Designing a minibinder against the antitoxin AbiEi

The target was AbiEi, the antitoxin of a type IV toxin-antitoxin system from Streptomycetaceae; the sequence used may represent just one domain.

Target sequence: MNIQPLLGALDIQEDAARALADDLRAQIDDLRTQLREAETHLDHLAITRRTVTGLADRLPAVAPALPEHPDYPRILAVFNEATSPLRARDVCQALDHELLPKNIEGTRAKLKRLVKLDILTEIDTGSFARKQ

The site ran along a target helix, from polar D30 and E37, past H41 and H44, to hydrophobic V52, L55 and L59. It continued through a proline-rich loop to a second surface around P73, L76, N80, I119 and R130. The starting binder was a three-helix protein of 91 residues.

Starting sequence: SVEEGLEELLRQLRGLFEDIRRMFEREKRKGKVNSDRIITMFKSLFQIVSYFAGVVERTGISEELYREFVELAERVERALEEAIREYRRQQ

Modelled complex:
Amino acid sequence: MNIQPLLGALDIQEDAARALADDLRAQIDDLRTQLREAETHLDHLAITRRTVTGLADRLPAVAPALPEHPDYPRILAVFNEATSPLRARDVCQALDHELLPKNIEGTRAKLKRLVKLDILTEIDTGSFARKQ
Amino acid sequence: SVEEGLEELLRQLRGLFEDIRRMFEREKRKGKVNSDRIITMFKSLFQIVSYFAGVVERTGISEELYREFVELAERVERALEEAIREYRRQQ
Repeated sequence: MNIQPLLGALDIQEDAARALADDLRAQIDDLRTQLREAETHLDHLAITRRTVTGLADRLPAVAPALPEHPDYPRILAVFNEATSPLRARDVCQALDHELLPKNIEGTRAKLKRLVKLDILTEIDTGSFARKQ
Repeated sequence: SVEEGLEELLRQLRGLFEDIRRMFEREKRKGKVNSDRIITMFKSLFQIVSYFAGVVERTGISEELYREFVELAERVERALEEAIREYRRQQ
């Protein structure tokens, strides 16, 4: 009796099953790596939360100062309270900046940056609102 | 001290940035930057770093520390912009 064709068919099945098992093992290893990275990030966030909380009790009450730097938290607070789109001049005024051309243009640059970051949207040229 | 606490926070925020960056690079290699999770993580980190850049500025604790927070905010901002572009390109 010649069983060589049957043994060949079994070899094909075995090779295919082995390749599938190898592929599945590789996928599992990749998912394990992703899980470890997520868990590590959660650990880092827990440490960071403790640091921030400790700093909150130690940071002095902040007196108003003229900002020379990005003031994105203040800008976002302005838009959280707004009921309609705002122009750069309106935001500049809400930030308690003098309405000088340089301050208004500086504010506009920050607003356009926040649009590029998908945090704000520009309704028409010069009017801005929070992106939903 | 408060300055030492802020220096430690900066190290931790840099670490958070690198965590998210690694996740983003993996998704790019797989051609699967079609989730807004990476974008959300970069957005929230940008807001945290920017907030504390403002705190360091207003307190006047250290000009160098302020520059480092601003630099990190700028790095996160560029990564966020890239993540948005990659997400939209793959839609």

Nothing was measured here: all structures and outcomes came from computational prediction. Each variant was compared with its parent, the best design up to that point.

Variant 1. V2A left predicted affinity essentially unchanged. At the start of the binder's first helix, valine had rested against target R58 and L59, which the shorter alanine only grazed. That contact apparently contributed little, and the starting design remained the parent.

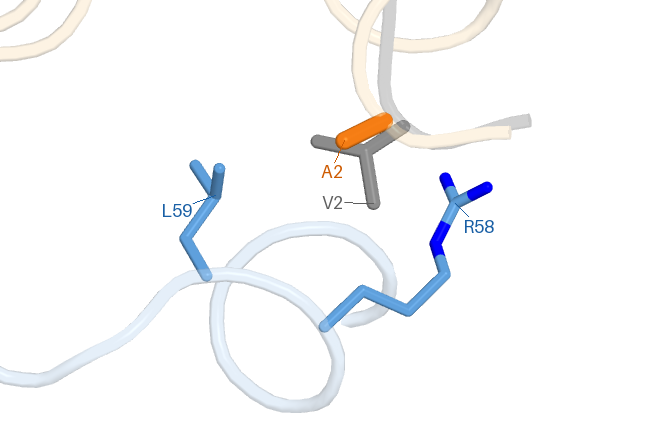
V2A beside target R58 and L59, with the old side chain in gray, the new one in orange and target residues in blue. Only one of the repeated predictions is pictured each time, with dashes for its possible hydrogen bonds; the description keeps to bonds found in a majority of the models.

Variant 2. With K30R, the modelled interface was about as good as before. At the far end of the first helix, arginine preserved lysine's salt bridge to target D30 and added some packing against it. One positive side chain seemed to serve as well as the other, and the parent was retained.

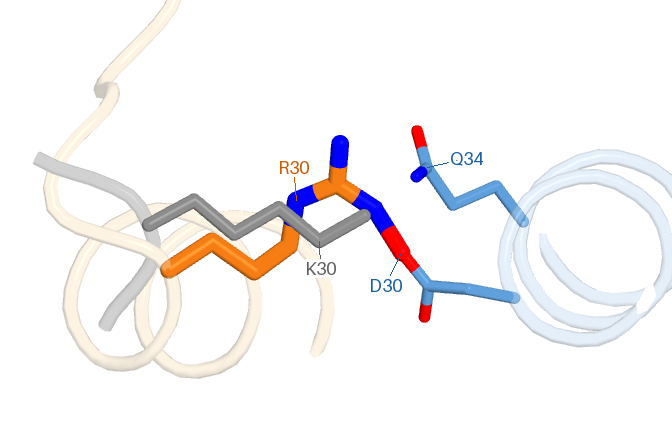
K30R with target D30 and Q34.

Variant 3. K30E+N34I made no appreciable difference to predicted affinity and was not kept. Glutamate replaced the salt bridge with a like charge near target D30, while binder position 34, in a loop, had no steady contact either way. Tolerance of this charge reversal suggested that the bridge mattered little.

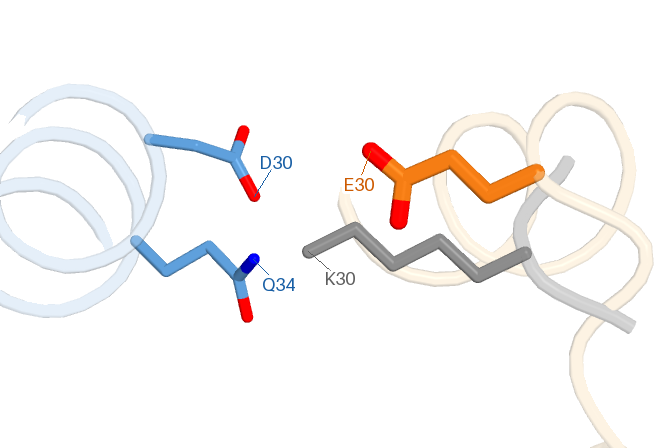
K30E with target D30 and Q34.

Variant 4. Q12R+K30D+I84M was expected to bind much like the parent, which stayed in place. In the first helix, R12 lost glutamine's hydrogen bond to target T51 and lay against target I47 and T48. Position 30 again faced target D30 with a negative charge, and M84, in the third helix, lost isoleucine's contact with target L117. The binder shifted, and new contacts with target K116 and L117 may have compensated.

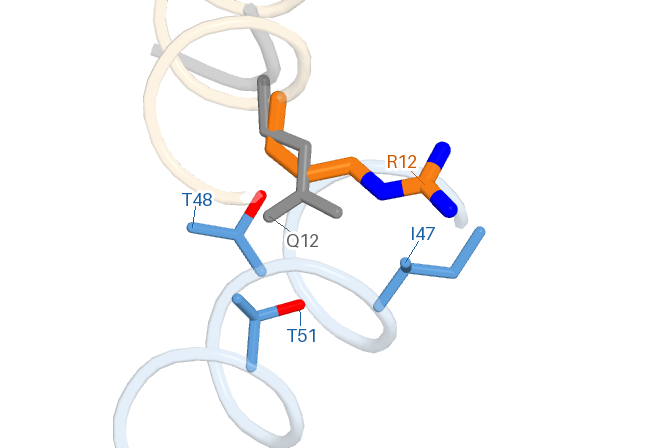
Q12R with target I47, T48 and T51.

Variant 5. For R26E+Q47A+E77R, predicted affinity held steady. The substitutions, one per helix, removed binder R26's salt bridge to target E37, Q47's packing on target L76, and E77's salt bridge to target R113. The pose moved, but the contacts did not explain why these losses cost so little. The parent was unchanged.

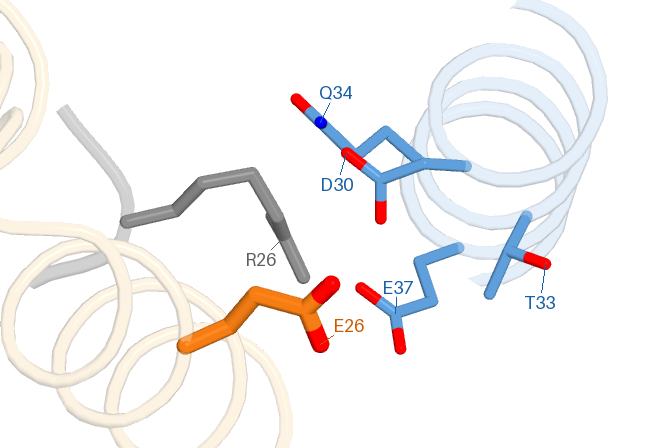
R26E with target D30, T33, Q34 and E37.

Variant 6. R78A had no clear effect on the modelled interface and was set aside. Neither arginine nor alanine at this third-helix position made a steady contact with the target, so there was little to lose by shortening it.

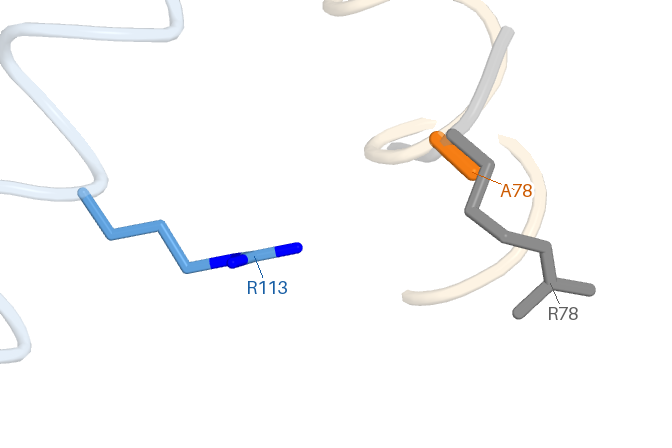
R78A with target R113.

Variant 7. G15I+F46W+E57F increased predicted affinity and became the parent. In the first helix, isoleucine reached target H44, which glycine had not. In the second, W46 lay against target E68, H69, P70 and P73, whereas phenylalanine had touched Y72 and L117. Binder E57 had only brushed target H69, but F57 nestled among target L76, N80, I119 and R130. The pose shifted, bringing binder Y66 onto target L76 and A77. Burying more nonpolar surface plausibly helped, although no one substitution could be credited.

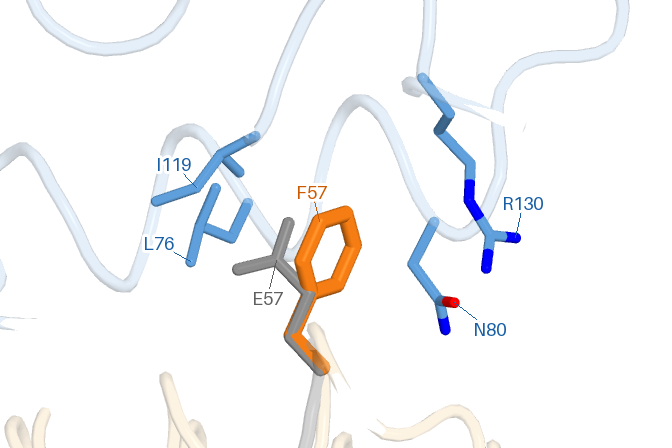
E57F with target L76, N80, I119 and R130, the old binder being overlaid on the new pose.

Variant 8. With L13K+L16K+S50D, the modelled interface deteriorated sharply, and the variant was discarded. No reliable pose emerged. Binder L16 had sat among target H41, H44, L45 and T48, while L13 grazed target T48 and S50 grazed target L66 and P73. Charged groups are costly to bury, so lysine in place of the well-packed L16 was a likely cause, though any of the three could have contributed.

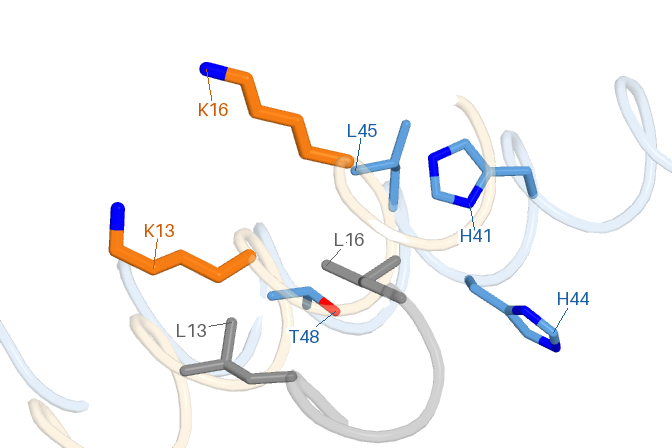
L16K and L13K overlaid on the earlier design's pose, with target H41, H44, L45 and T48.

Variant 9. Predicted affinity stayed level with E77N, so the parent stood. In the binder's third helix, asparagine leaned on target P70 just as glutamate had. That contact evidently did not need a negative charge.

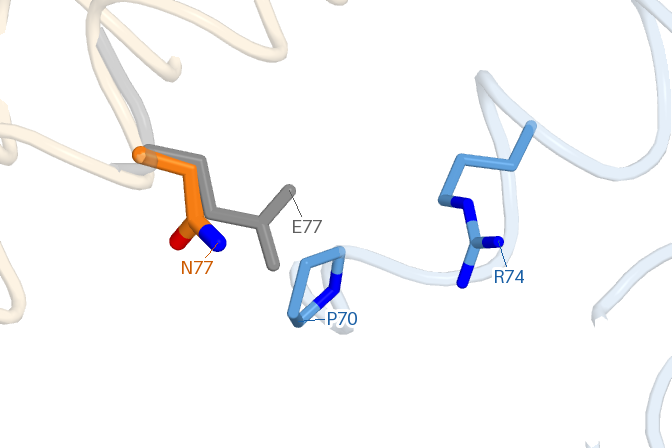
E77N with target P70 and R74.

Variant 10. G54E+F57E+Y66G left the modelled interface about equal to the parent's and was not adopted. Two aromatic contacts vanished: binder F57's with the patch around target L76 and I119, and Y66's with target L76, A77 and N80. The binder repositioned, however, and E54 and E57 in its second helix both formed salt bridges to target R113. This different arrangement may have offset the lost packing.

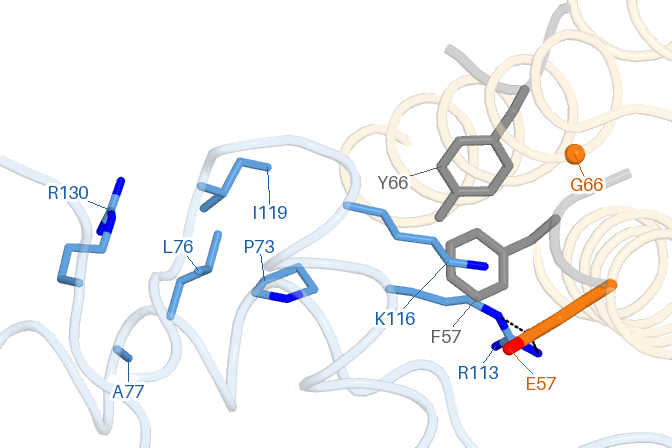
F57E and Y66G with target P73, L76, A77, R113, K116, I119 and R130.

Variant 11. E63K was expected to enhance affinity, and it was carried forward. Early in the third helix, glutamate had scarcely reached target N80; lysine packed against it and formed a hydrogen bond to it through the binder backbone. Binder E77 also gained a salt bridge to target R74, while Y66 lost a hydrogen bond to the target A77 backbone. The closer fit at N80 probably helped, as might removing a negative charge near target E81.

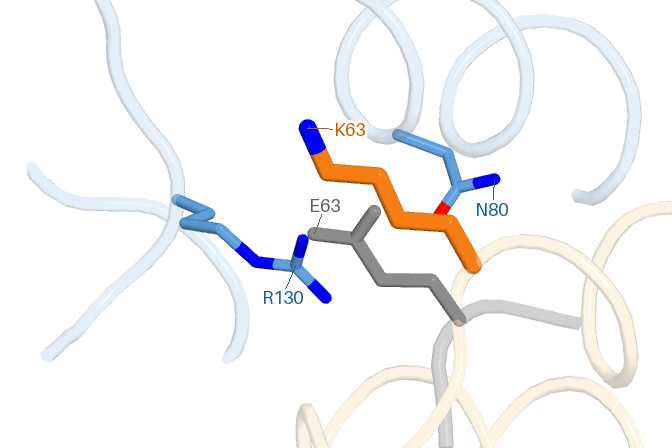
E63K with target N80 and R130.

Variant 12. Predicted affinity decreased with F57L+K63Q+V70T, and the parent was kept. Binder L57 still touched target L76 but lost phenylalanine's reach to F79, I119, L120 and R130. Q63 moved from target N80 to E81, and the more polar T70 gave up valine's packing on target P73 and A77. Thinner nonpolar coverage of this surface was a reasonable explanation, though the three effects could not be separated.

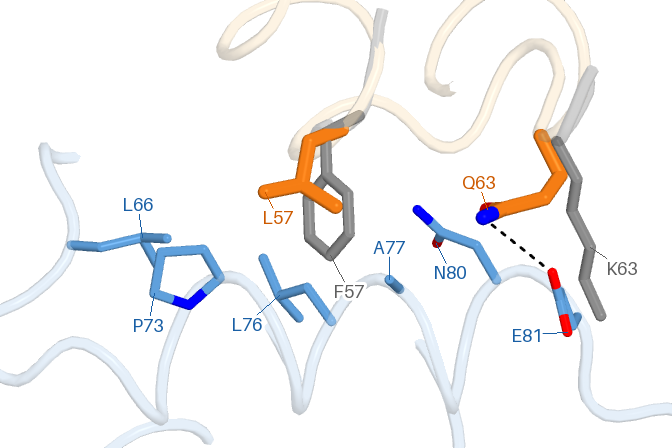
F57L and K63Q with target L66, P73, L76, A77, N80 and E81, the old binder being overlaid on the new pose.

Variant 13. L6I+R26N+V70M was predicted to be neutral for affinity and went no further. Binder I6 maintained leucine's contact with target L55. N26 exchanged salt bridges with target D30 and E37 for a hydrogen bond to E37, and M70 stayed on target P73 while trading A77 for R74. Positions 6 and 70 seemed to accept other nonpolar shapes, and R26 again looked dispensable.

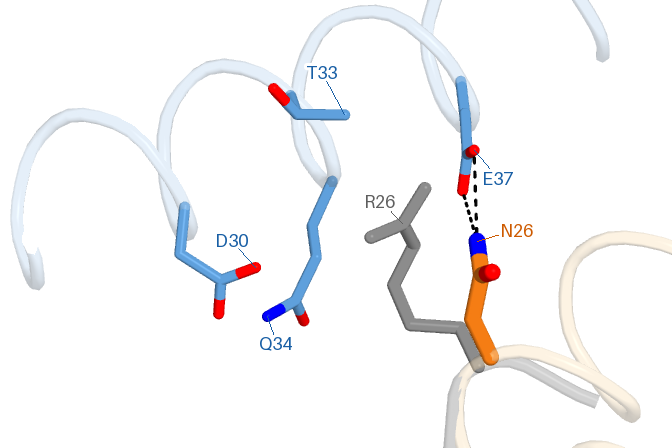
R26N with target D30, T33, Q34 and E37.

Variant 14. With S1D+Q12N, the modelled interface improved, giving a new parent. At the binder's N terminus, serine had made only glancing contact with target R58; D1 hydrogen-bonded to it through the binder backbone. The shorter N12 kept the hydrogen bond to target T51 and packed on T48 instead of I47 and T51, while binder E8 settled against T51. A snugger first helix, or a negative charge near the target arginine, could have accounted for the gain.

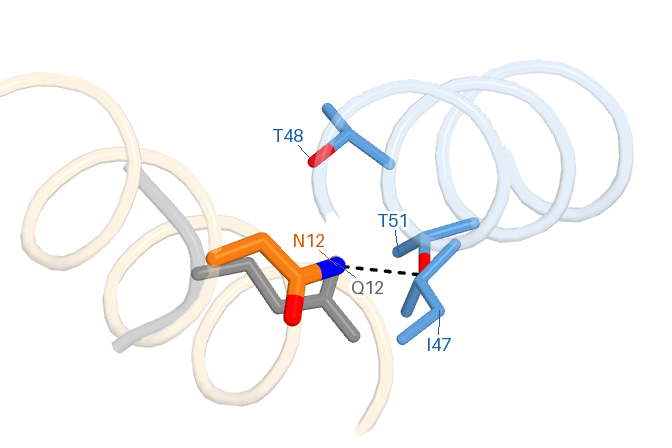
Q12N with target I47, T48 and T51.

Variant 15. G5L+E8Q was expected to reduce affinity substantially and was rejected. Binder G5 had lain lightly against target T51, L55 and R58. Leucine added packing on L55 and Q8 stayed on T51, but binder D1 lost its hydrogen bond to target R58. The bulkier side chain may have wedged the helix away, or the charge of E8 may have mattered; the contacts alone did not explain so large a drop.

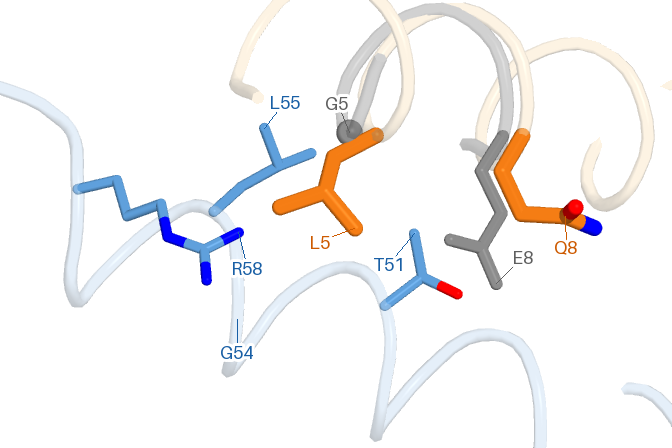
G5L and E8Q with target T51, G54, L55 and R58.

Variant 16. G60A+K63R caused a steep fall in predicted affinity, leaving the parent in place. In the loop before the third helix, A60 grazed target R130 as glycine had. Binder R63 still engaged target N80 but brought its positive charge close to R130, and binder R58 lost its hydrogen bond to the target P64 backbone and its packing on I119. Charge repulsion was one possible cause; another was that the turn needed glycine's backbone freedom.

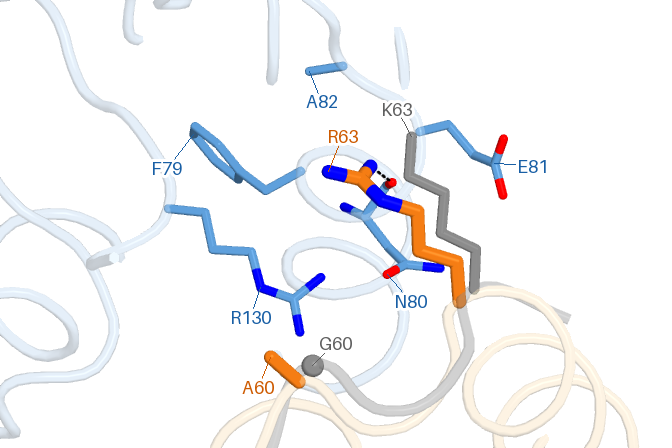
K63R and G60A with target F79, N80, E81, A82 and R130.

Variant 17. The modelled interface deteriorated markedly with F57D+R58Y+Y66L, which was not retained. Binder D57 formed a salt bridge to target R130 but abandoned the packing on L76, F79, N80 and I119. Y58 lay along target P60, A63 and P64 without arginine's hydrogen bond, and L66 only skimmed the surface tyrosine had covered. Unlike the paired salt bridges to target R113 in variant 10, this new bridge apparently could not offset the losses.

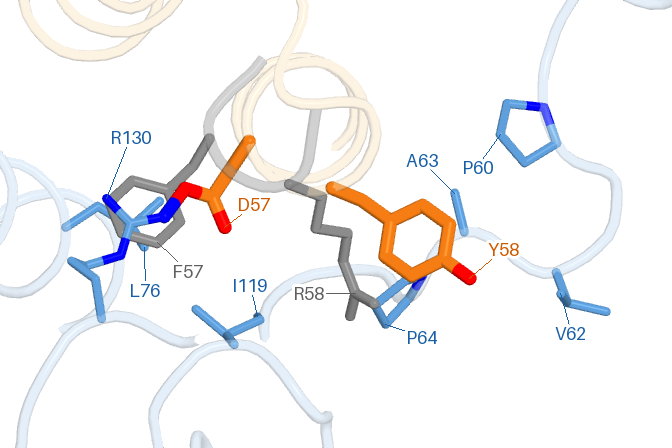
F57D and R58Y with target P60, V62, A63, P64, L76, I119 and R130.

The best design overall was variant 14, carrying S1D+Q12N+G15I+F46W+E57F+E63K. Its interface was modelled with confidence, and its predicted affinity was far higher than that of the starting design.

Final sequence: DVEEGLEELLRNLRILFEDIRRMFEREKRKGKVNSDRIITMFKSLWQIVSYFAGVVFRTGISKELYREFVELAERVERALEEAIREYRRQQ

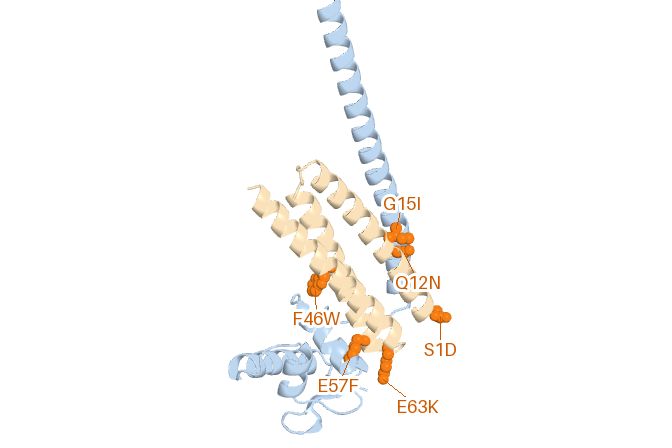
The final complex, with the target in pale blue, the binder in pale orange and side chains that differ from the start as orange spheres.

Taken together, the predictions favored a binder that covered two surfaces. Along the target helix from H41 to L59, they favored nonpolar side chains at binder positions 6, 9, 15 and 16, with D19 hydrogen-bonding to target H41 and H44, N12 to target T51, and D1 to target R58. On the second surface, they favored large aromatics: binder W46 against target E68 to P70, F57 among target L76, F79 and I119, and Y66 over target L76 and A77. Binder R58 held the target backbone at P64, and K63 sat against target N80. Only E63K showed a predicted gain on its own; the other gains belonged to combinations, and some retained contacts were never tested.

The predictions disfavored combinations that put charges at binder positions 13, 16 and 50, enlarged G5 or G60, or placed arginine at 63 near target R130. Replacing F57 was tolerated only when the binder found another pose, with salt bridges to target R113. By contrast, the salt bridges from binder positions 26 and 30 seemed to offer little predicted affinity, so close packing across the two surfaces deserved priority.